Student: The target is the cell shape determination protein CcmA from a Marinimicrobia bacterium.

Target sequence: MSLLNNKNNNISSIVGPEMEIKGDVSVKGDLLIYGTIHGDVKSSGDIITAKDSVINGNMESQNASISGKIKGNLAIKSKITLKKNAHLEGDLKAAIITLEEGAKFDGMCSMVNQKLNNATTINRSFKTANEQV

Starting nanobody, numbered sequentially: EVQLVESGGGLVQPGGSLRLSCVGSGRTDSIVMMGWYRQAPGQEPEFLARIILFGNIYYADSVKGRFTISRDLAKSTVYLQMDYLKPEDTAVYYCNAATVETPDYAWGQGTQVTVSS

Here is the predicted structure of the unmutated complex.
């Protein structure tokens, strides 16, 4: 392993392709998932799943880009993209949902308001559709 | 597979500025992260900055406020604007990227930055 392929990578929030986690994962900040997780996954930031990743459990994040398989429900506060290799079995809630040609989705989809810092930014709060029921 | 080429290095006086560029080619649609590292002679490689798919940006404390990472998605290019350069910033600067297929970084060949009177 060369110094240029730094094994620490300064990225403490990567689940490598050889990892299999049995249990829930909670991260402050962004999370890149190349491996397998059996449990719920929560991030205060964004979650990106790789082409061969597998998640059996529910997922919560700010934004998400899904390229692998998920069996469980997704609650995404803002934007989710299901990429061409994605396979989701479960329900999906997000403000903006994009499905690329080739993505597989078997479940129910609900588009909800984007969560904003409404208490501190009145102009943004009153200009958005986040007042819907 | 992704190939990366850095440019913009050179000799600059203390207090000066440089802008580095890193152009990606190949399967650039698979990139989920691009960033910058540097390595001075006899030192370990140092993380500087990265930008990830949704635009979130991370800086090392050592360069926060002086260095700015940005990107042009259409050109698959990431930039590092370096201001208020110090002799301690002298190093070879490397661009890297990770993809949806592997966290193993693709690396450029590096570009030399020398800060000297």
């Amino acid at each position: 392993m060369s110094l240029l392929n730094n094994k620490n990578n300064n990225i403490s929030s990567i689940v490598g392709p050889e990892m299999e986690i049995k249990g829930d994962v909670s991260v402050k900040g962004d999370l890149l998932i190349y491996g397998t997780i059996h449990g719920d996954v929560k991030s205060s930031g964004d979650i990106i799943t790789a082409k061969d990743s597998v998640i059996n459990g529910n997922m919560e994040s700010q934004n998400a880009s899904i390229s692998g398989k998920i069996k469980g429900n997704l609650a995404i506060k803002s934007k989710i993209t299901l990429k061409k290799n994605a396979h989701l079995e479960g329900d999906l809630k997000a403000a903006i949902i994009t499905l690329e040609e080739g993505a597989k989705f078997d479940g129910m989809c609900s588009m909800v308001n984007q969560k904003l810092n409404n208490a501190t930014t009145i102009n943004r709060s009153f200009k958005t559709a986040n007042e819907q029921v | 597979e992704v190939q990366l080429v850095e440019s913009g290095g050179g000799l600059v006086q203390p207090g000066g500025s440089l802008r580095l560029s890193c152009v990606g080619s190949g399967r650039t649609d698979s990139i989920v992260m691009m960033g910058w590292y540097r390595q001075a002679p006899g030192q370990e490689p140092e993380f500087l900055a990265r930008i990830i798919l949704f635009g979130n940006i991370y800086y090392a404390d050592s360069v926060k406020g002086r260095f700015t990472i940005s990107r042009d998605l259409a050109k698959s290019t990431v930039y590092l604007q370096m201001d208020y350069l110090k002799p301690e910033d002298t190093a070879v600067y490397y661009c890297n990227a990770a993809t949806v297929e592997t966290p193993d970084y693709a690396w450029g060949q590096g570009t030399q930055v020398t800060v000297s009177s």

Tutor: Every structure here, and every gain, loss or tie, is a computational estimate rather than a measurement.

Student: For the nanobody mutant Val32Glu, which way does binding move?

Tutor: Sharply downward, by prediction. Val32, in CDR1, rests against the target's Ile48. With glutamate there, no reliable bound structure emerges, so its contacts are unknown. Plausibly, a charge is costly against that hydrophobic surface. The starting design remains the incumbent, our best so far.

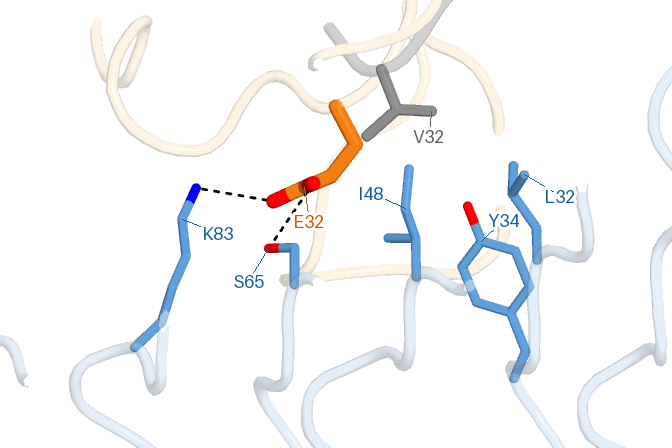
Val32Glu near target Leu32, Tyr34 and Ile48, with the old side chain gray, the new one orange and target residues blue. These views use one predicted model apiece and draw its polar contacts as dashes; the text follows the consensus of the predictions, so the two can differ.

Student: Would Val100Asp bind any differently from the incumbent?

Tutor: Yes, it is predicted to bind far more strongly. Val100, in CDR3, forms a backbone-to-backbone hydrogen bond with target Lys51. Aspartate keeps it, adding a hydrogen bond to target Ser67 and a salt bridge to Lys83, neither possible for a valine side chain. As the pose shifts, the binder's Asp29 backbone also bonds to Lys83, and its Val32 meets target Leu32. This mutant becomes the incumbent.

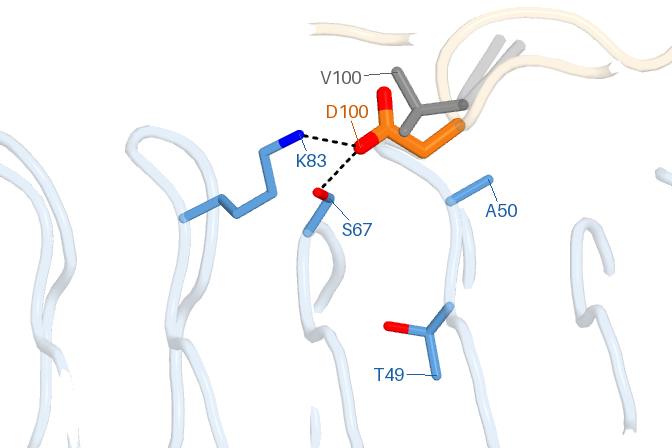
Val100Asp with target Ala50, Ser67 and Lys83.

Student: What does Phe54His do to affinity?

Tutor: It greatly reduces predicted affinity. Phe54, in CDR2, lies across the target's strand residues Asp46, Asn63, Ala64 and Ser65, whereas histidine only grazes Thr81. The binder moves, gaining a salt bridge from Asp29 to target Lys84 but losing contacts made by its Val32, Arg50 and Leu53. The smaller, more polar ring seems a poor cover for this patch.

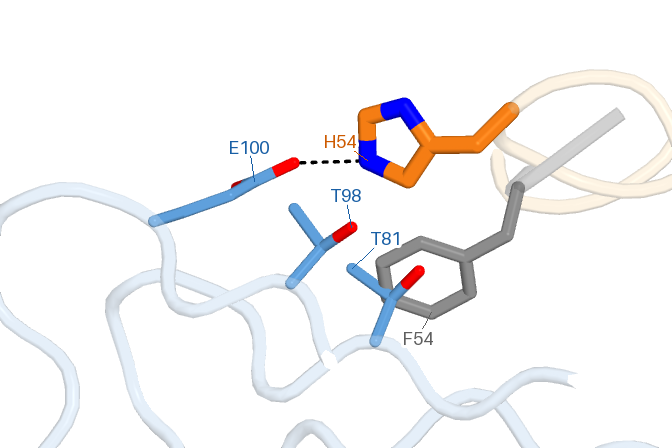
Phe54His near target Thr81 and Glu100, with the old binder laid onto the new pose.

Student: Does Asp100Tyr raise binding?

Tutor: It doesn't; modelled binding falls steeply. Tyrosine keeps the backbone bond to target Lys51 and leans against Ser67 and Lys83, but the hydrogen bond and salt bridge to those two vanish. The pose shifts, undoing the contacts that binder Asp29 and Val32 had gained. Bulk apparently cannot replace the charge.

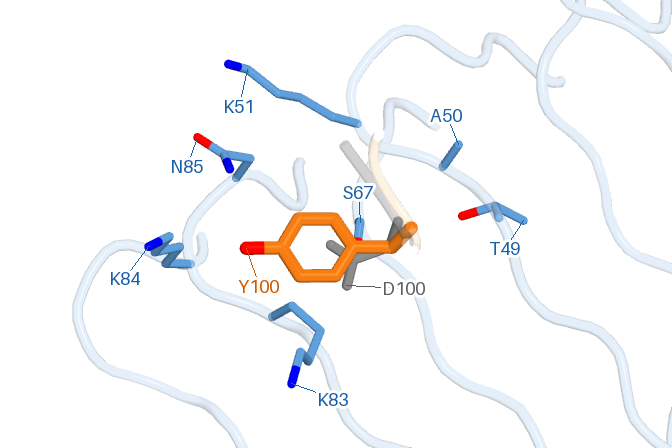
Asp100Tyr with target Lys51, Ser67 and Lys83.

Student: Does a mutant combining Met34Gln, Ile52Leu, Ala98Leu and Asp100Val gain or lose affinity?

Tutor: It loses predicted affinity. In the shifted pose, Val100 lies against target Ala50, without aspartate's bonds to Lys51, Ser67 and Lys83. Leu52, in CDR2, fits closer to target Asp30 than isoleucine did. Leu98, in CDR3, only skims the target, like the alanine before it, and CDR1 position 34 has no stable contact either way. Losing Asp100 is a likely cause, but the four effects cannot be separated.

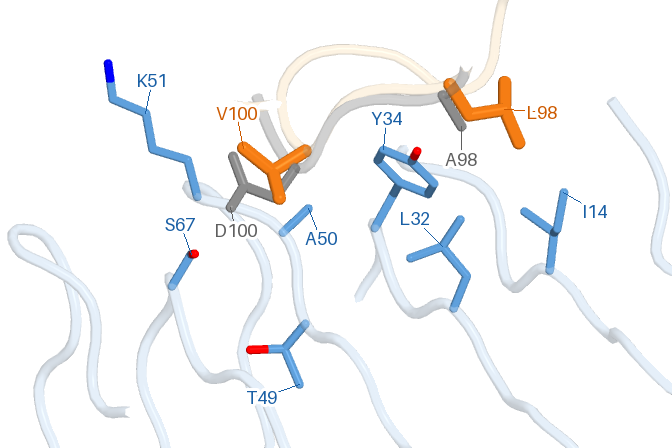
Asp100Val and Ala98Leu near target Leu32, Tyr34, Ala50 and Ser67.

Student: Which direction does binding take with Asp100Ser?

Tutor: Downward, and the computed drop is large. Serine retains only the backbone bond to target Lys51. The pose shifts, and binder Val32 and Arg50 lose contacts too. Being small and polar seems insufficient: serine lacks aspartate's reach and charge.

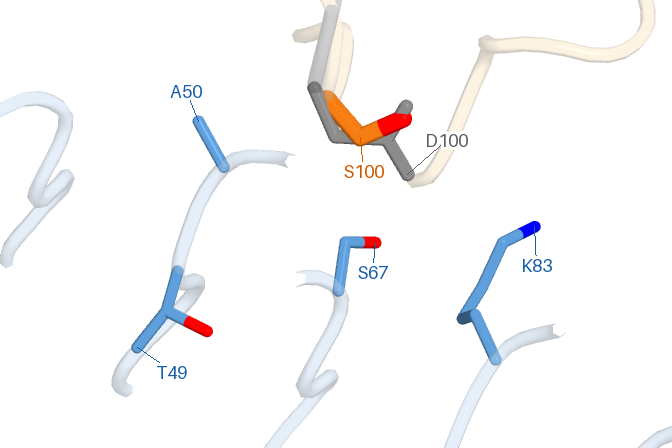
Asp100Ser with target Ala50, Ser67 and Lys83.

Student: Would Tyr58Asn change how well the nanobody binds?

Tutor: No, the prediction is essentially the same. Tyr58, in CDR2, hydrogen-bonds to target Asp30, while asparagine merely brushes Ile11 and Ser12. Binder Arg50 also loses its bond to the backbone of target Asn10. Both bonds look dispensable here, perhaps because water can replace them. The incumbent stays.

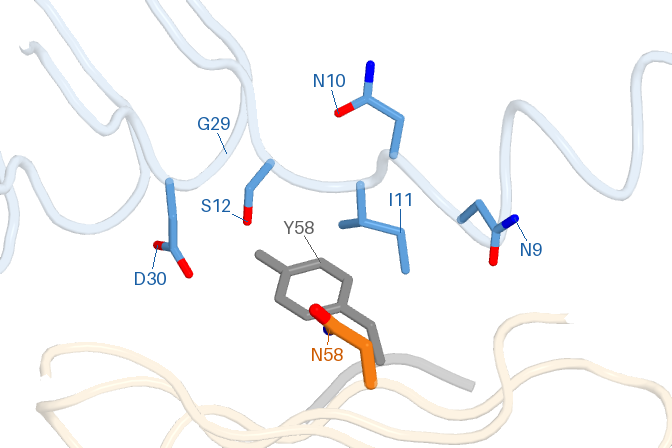
Tyr58Asn near target Ile11, Ser12 and Asp30.

Student: What happens to affinity with Tyr105Phe?

Tutor: It rises in the model. Tyr105, in CDR3, hardly reaches target Ile14, but phenylalanine settles against it. Removing the hydroxyl probably suits the ring to this hydrophobic neighbor. The gain comes despite a shift that breaks hydrogen bonds from binder Arg50 to target Asn10 and from binder Thr102 to target Tyr34. Phe105 joins Asp100 in the incumbent.

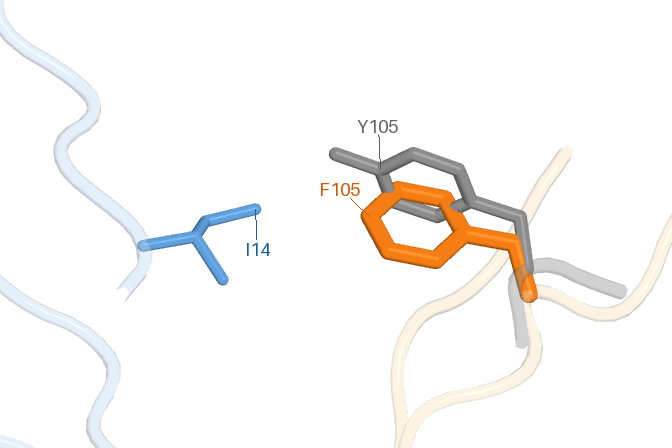
Tyr105Phe beside target Ile14.

Student: Say whether Val32Phe raises binding.

Tutor: It doesn't; predicted binding is much weaker. Phenylalanine touches the same target residues as valine, Leu32 and Ile48, but the binder repositions. Its framework picks up contacts with target Met1 and Asn8, while its Leu53, Asn56 and Phe105 lose their hold on target Ile48, Asp30 and Ile14, respectively. Together with the glutamate result, this suggests a site for something both small and nonpolar.

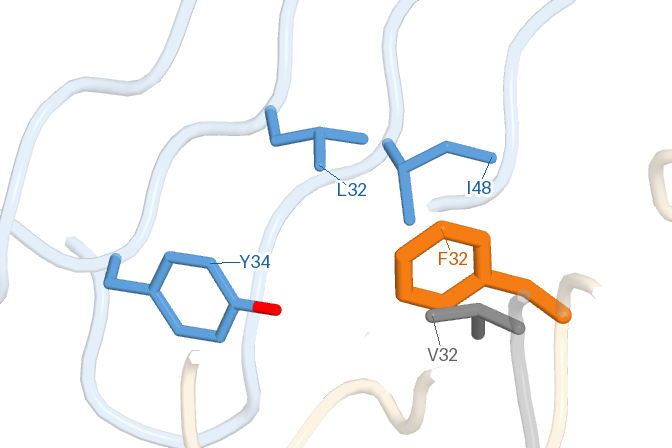
Val32Phe with target Leu32, Tyr34 and Ile48.

Student: Does Asp100Val, on its own, gain or lose affinity?

Tutor: It loses a great deal of computed affinity. Valine preserves the backbone bond to target Lys51 and the packing against Ala50 and Ser67, but forfeits the Ser67 hydrogen bond and Lys83 salt bridge. Binder Val32 also parts from target Leu32. With so much else intact, the carboxylate appears to be what counts.

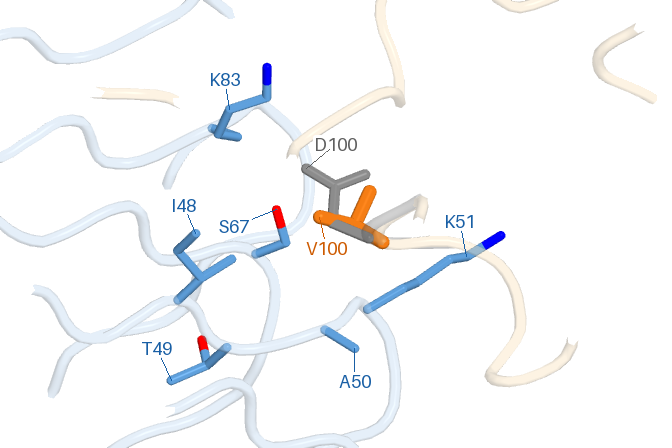
Asp100Val with target Ala50, Lys51, Ser67 and Lys83.

Student: Which way does binding go with Ile52Leu, Leu53Tyr, Asn56Ser and Pro103Ala together?

Tutor: Upward: binding is expected to improve. In CDR2, Leu52 stays against target Asp30, Tyr53 trades leucine's contact with target Ile48 for one with Ser65, and Ser56 keeps asparagine's hydrogen bond to target Asp46 but drops that to Asp30. In CDR3, Ala103 sits against target Pro17 and Tyr34, as proline did. Framework Pro45 and Trp107 now touch target Met1, while binder Val32 and Phe54 each shed a contact. These exchanges don't clearly explain the gain, and no single substitution can take credit. All four enter the incumbent.

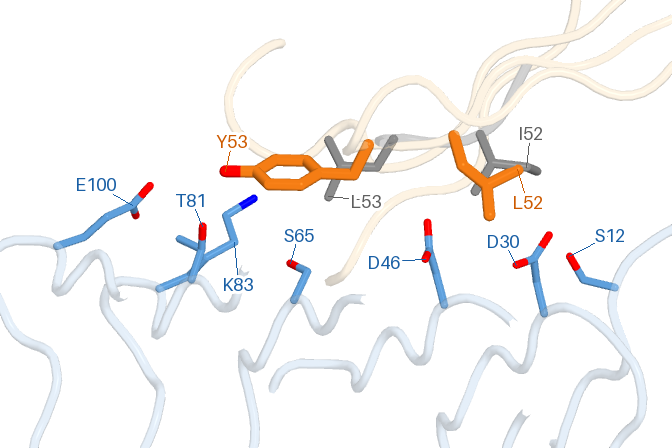
Leu53Tyr and Ile52Leu near target Asp30, Asp46 and Ser65.

Student: Would Leu52Ile, Asp100Val, Ala103Pro and Phe105Tyr together bind any differently from that incumbent?

Tutor: Yes, far more weakly, the model says. Val100 lacks the side-chain bonds to target Ser67 and Lys83, Tyr105 loses phenylalanine's packing against target Leu3 and Ile14, and Ile52 loosens from target Asp30. Pro103 keeps alanine's partners. The pose shifts, and framework contacts with target Met1 and Leu3 disappear. Undoing two individually favorable substitutions probably hurts, though each one's share is unknown.

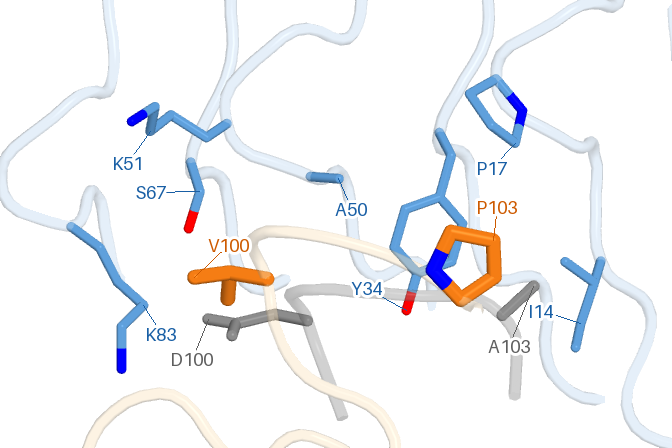
Asp100Val and Ala103Pro near target Pro17, Tyr34, Ser67 and Lys83.

Student: What does Met34Thr do to affinity?

Tutor: It leaves predicted affinity about where it was. Neither side chain at this CDR1 position keeps contact with the target. Framework Pro45 and Trp107 let go of target Met1, which suggests those contacts contribute little. The incumbent keeps Met34.

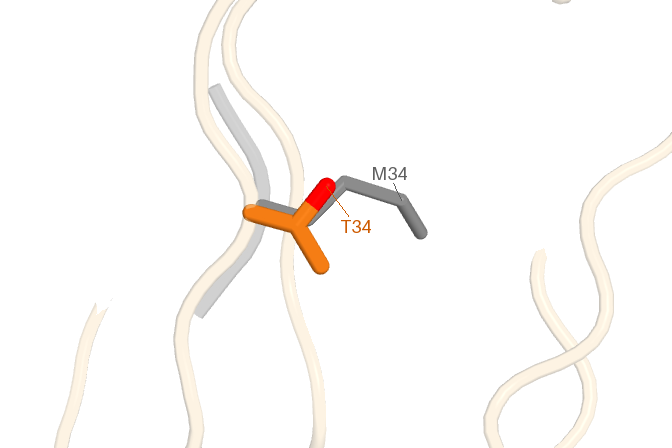
Met34Thr, with no target residue close enough to draw.

Student: Does Asp100Val alone raise binding in the present incumbent?

Tutor: It doesn't; it lowers the estimate. The backbone bond to target Lys51 survives, while the Ser67 hydrogen bond and Lys83 salt bridge go. This time binder Glu101 forms a salt bridge with Lys51, and binder Tyr53 reaches target Thr81. Those additions may explain why the loss is milder than with the earlier lone substitution.

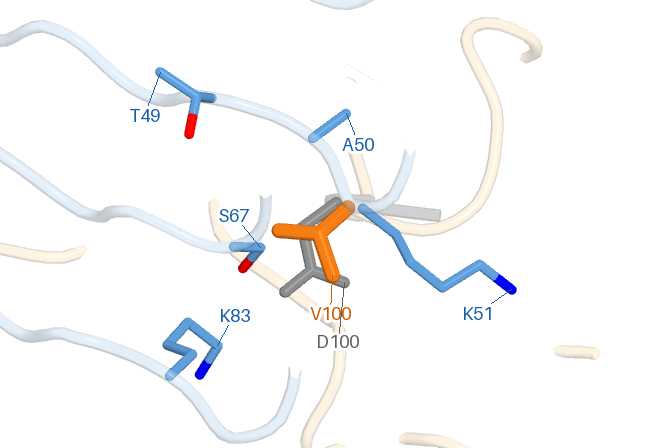
Asp100Val beside target Lys51, Ser67 and Lys83.

Student: Does Asp104Glu gain or lose affinity?

Tutor: Neither; computed affinity is about unchanged. Although position 104 lies in CDR3 between two contacting residues, neither acid engages the target consistently. A longer side chain with the same charge seems to offer nothing, and Asp104 stays.

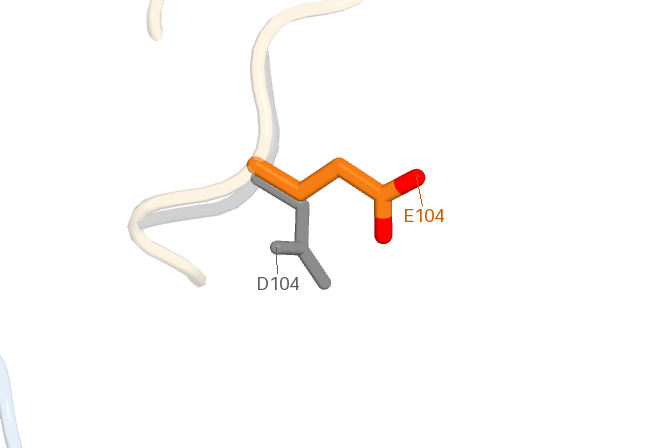
Asp104Glu, with no target residue near enough to show.

Student: For Ser56Gly, Tyr59Phe, Thr102Met and Phe105Tyr combined, what is the direction of any change?

Tutor: Downward: predicted binding deteriorates. Gly56 has no hydroxyl to bond with target Asp46, and Tyr105 only grazes target Leu4 and Ile14, where phenylalanine sat firmly against Leu3 and Ile14. Phe59, in CDR2, loses a faint contact with target Asn10, and position 102 stays marginal to target Tyr34. The result fits the earlier preference for Phe105, but cannot establish the worth of Ser56.

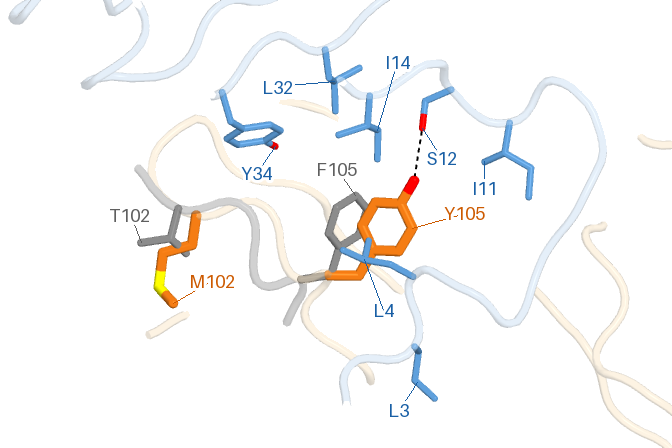
Phe105Tyr and Thr102Met near target Leu3, Leu4, Ile14 and Tyr34.

Student: Would Phe54Asn, Asn96Asp, Asp100Ser and Ala103Leu together bind differently from the incumbent?

Tutor: Yes, far more weakly by prediction, with no dependable bound structure to inspect. The mutant gives up Phe54's ring over target Asn63, Ala64, Ser65 and Lys79, along with Asp100's carboxylate. It also puts a charge at CDR3 position 96, close to target Leu3, and adds bulk where Ala103 meets target Pro17 and Tyr34. Asp100Ser was very costly alone, but the others may contribute.

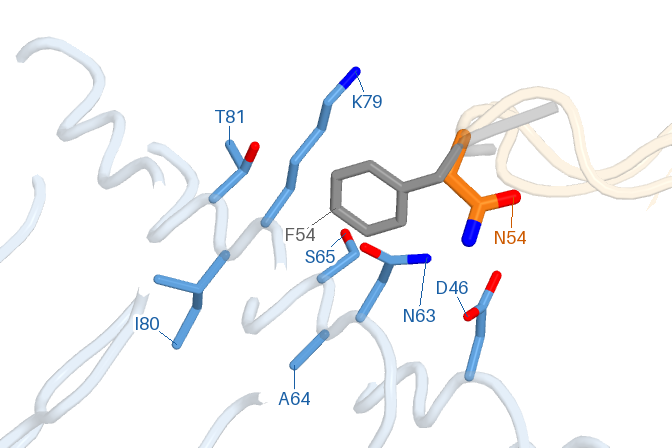
Phe54Asn laid onto the earlier design's pose, near target Asn63, Ala64, Ser65 and Lys79.

Student: Which design is best overall?

Tutor: The incumbent carrying Ile52Leu, Leu53Tyr, Asn56Ser, Val100Asp, Pro103Ala and Tyr105Phe. It is predicted to bind far better than the start, with a confidently modelled interface.

Its sequence: EVQLVESGGGLVQPGGSLRLSCVGSGRTDSIVMMGWYRQAPGQEPEFLARILYFGSIYYADSVKGRFTISRDLAKSTVYLQMDYLKPEDTAVYYCNAATDETADFAWGQGTQVTVSS

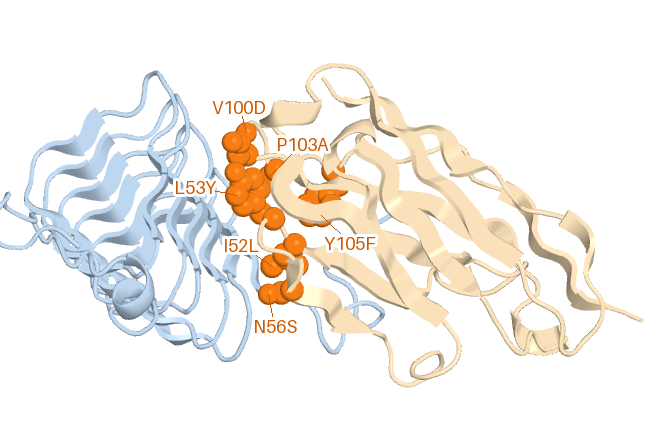
The whole final complex, with the target pale blue, the binder pale orange and side chains differing from the start as orange spheres.

Student: What does this target want from a binder?

Tutor: Above all, the predictions favor aspartate at binder position 100, pairing with target Ser67 and Lys83 while its backbone bonds to Lys51. Valine, serine and tyrosine all fall short there.

They also favor three nonpolar contacts: the compact Val32 against target Ile48, Phe54 across the target strand from Asn63 to Ser65, and Phe105 against target Leu3 and Ile14. They argue against charge or bulk at 32, histidine at 54 and the added hydroxyl at 105.

Binder Leu52, Tyr53, Ser56 and Ala103 are supported only as a set. Positions 34, 58 and 104 each tolerate the one substitution tried there alone, so even a visible hydrogen bond, like Tyr58's, need not add to predicted affinity.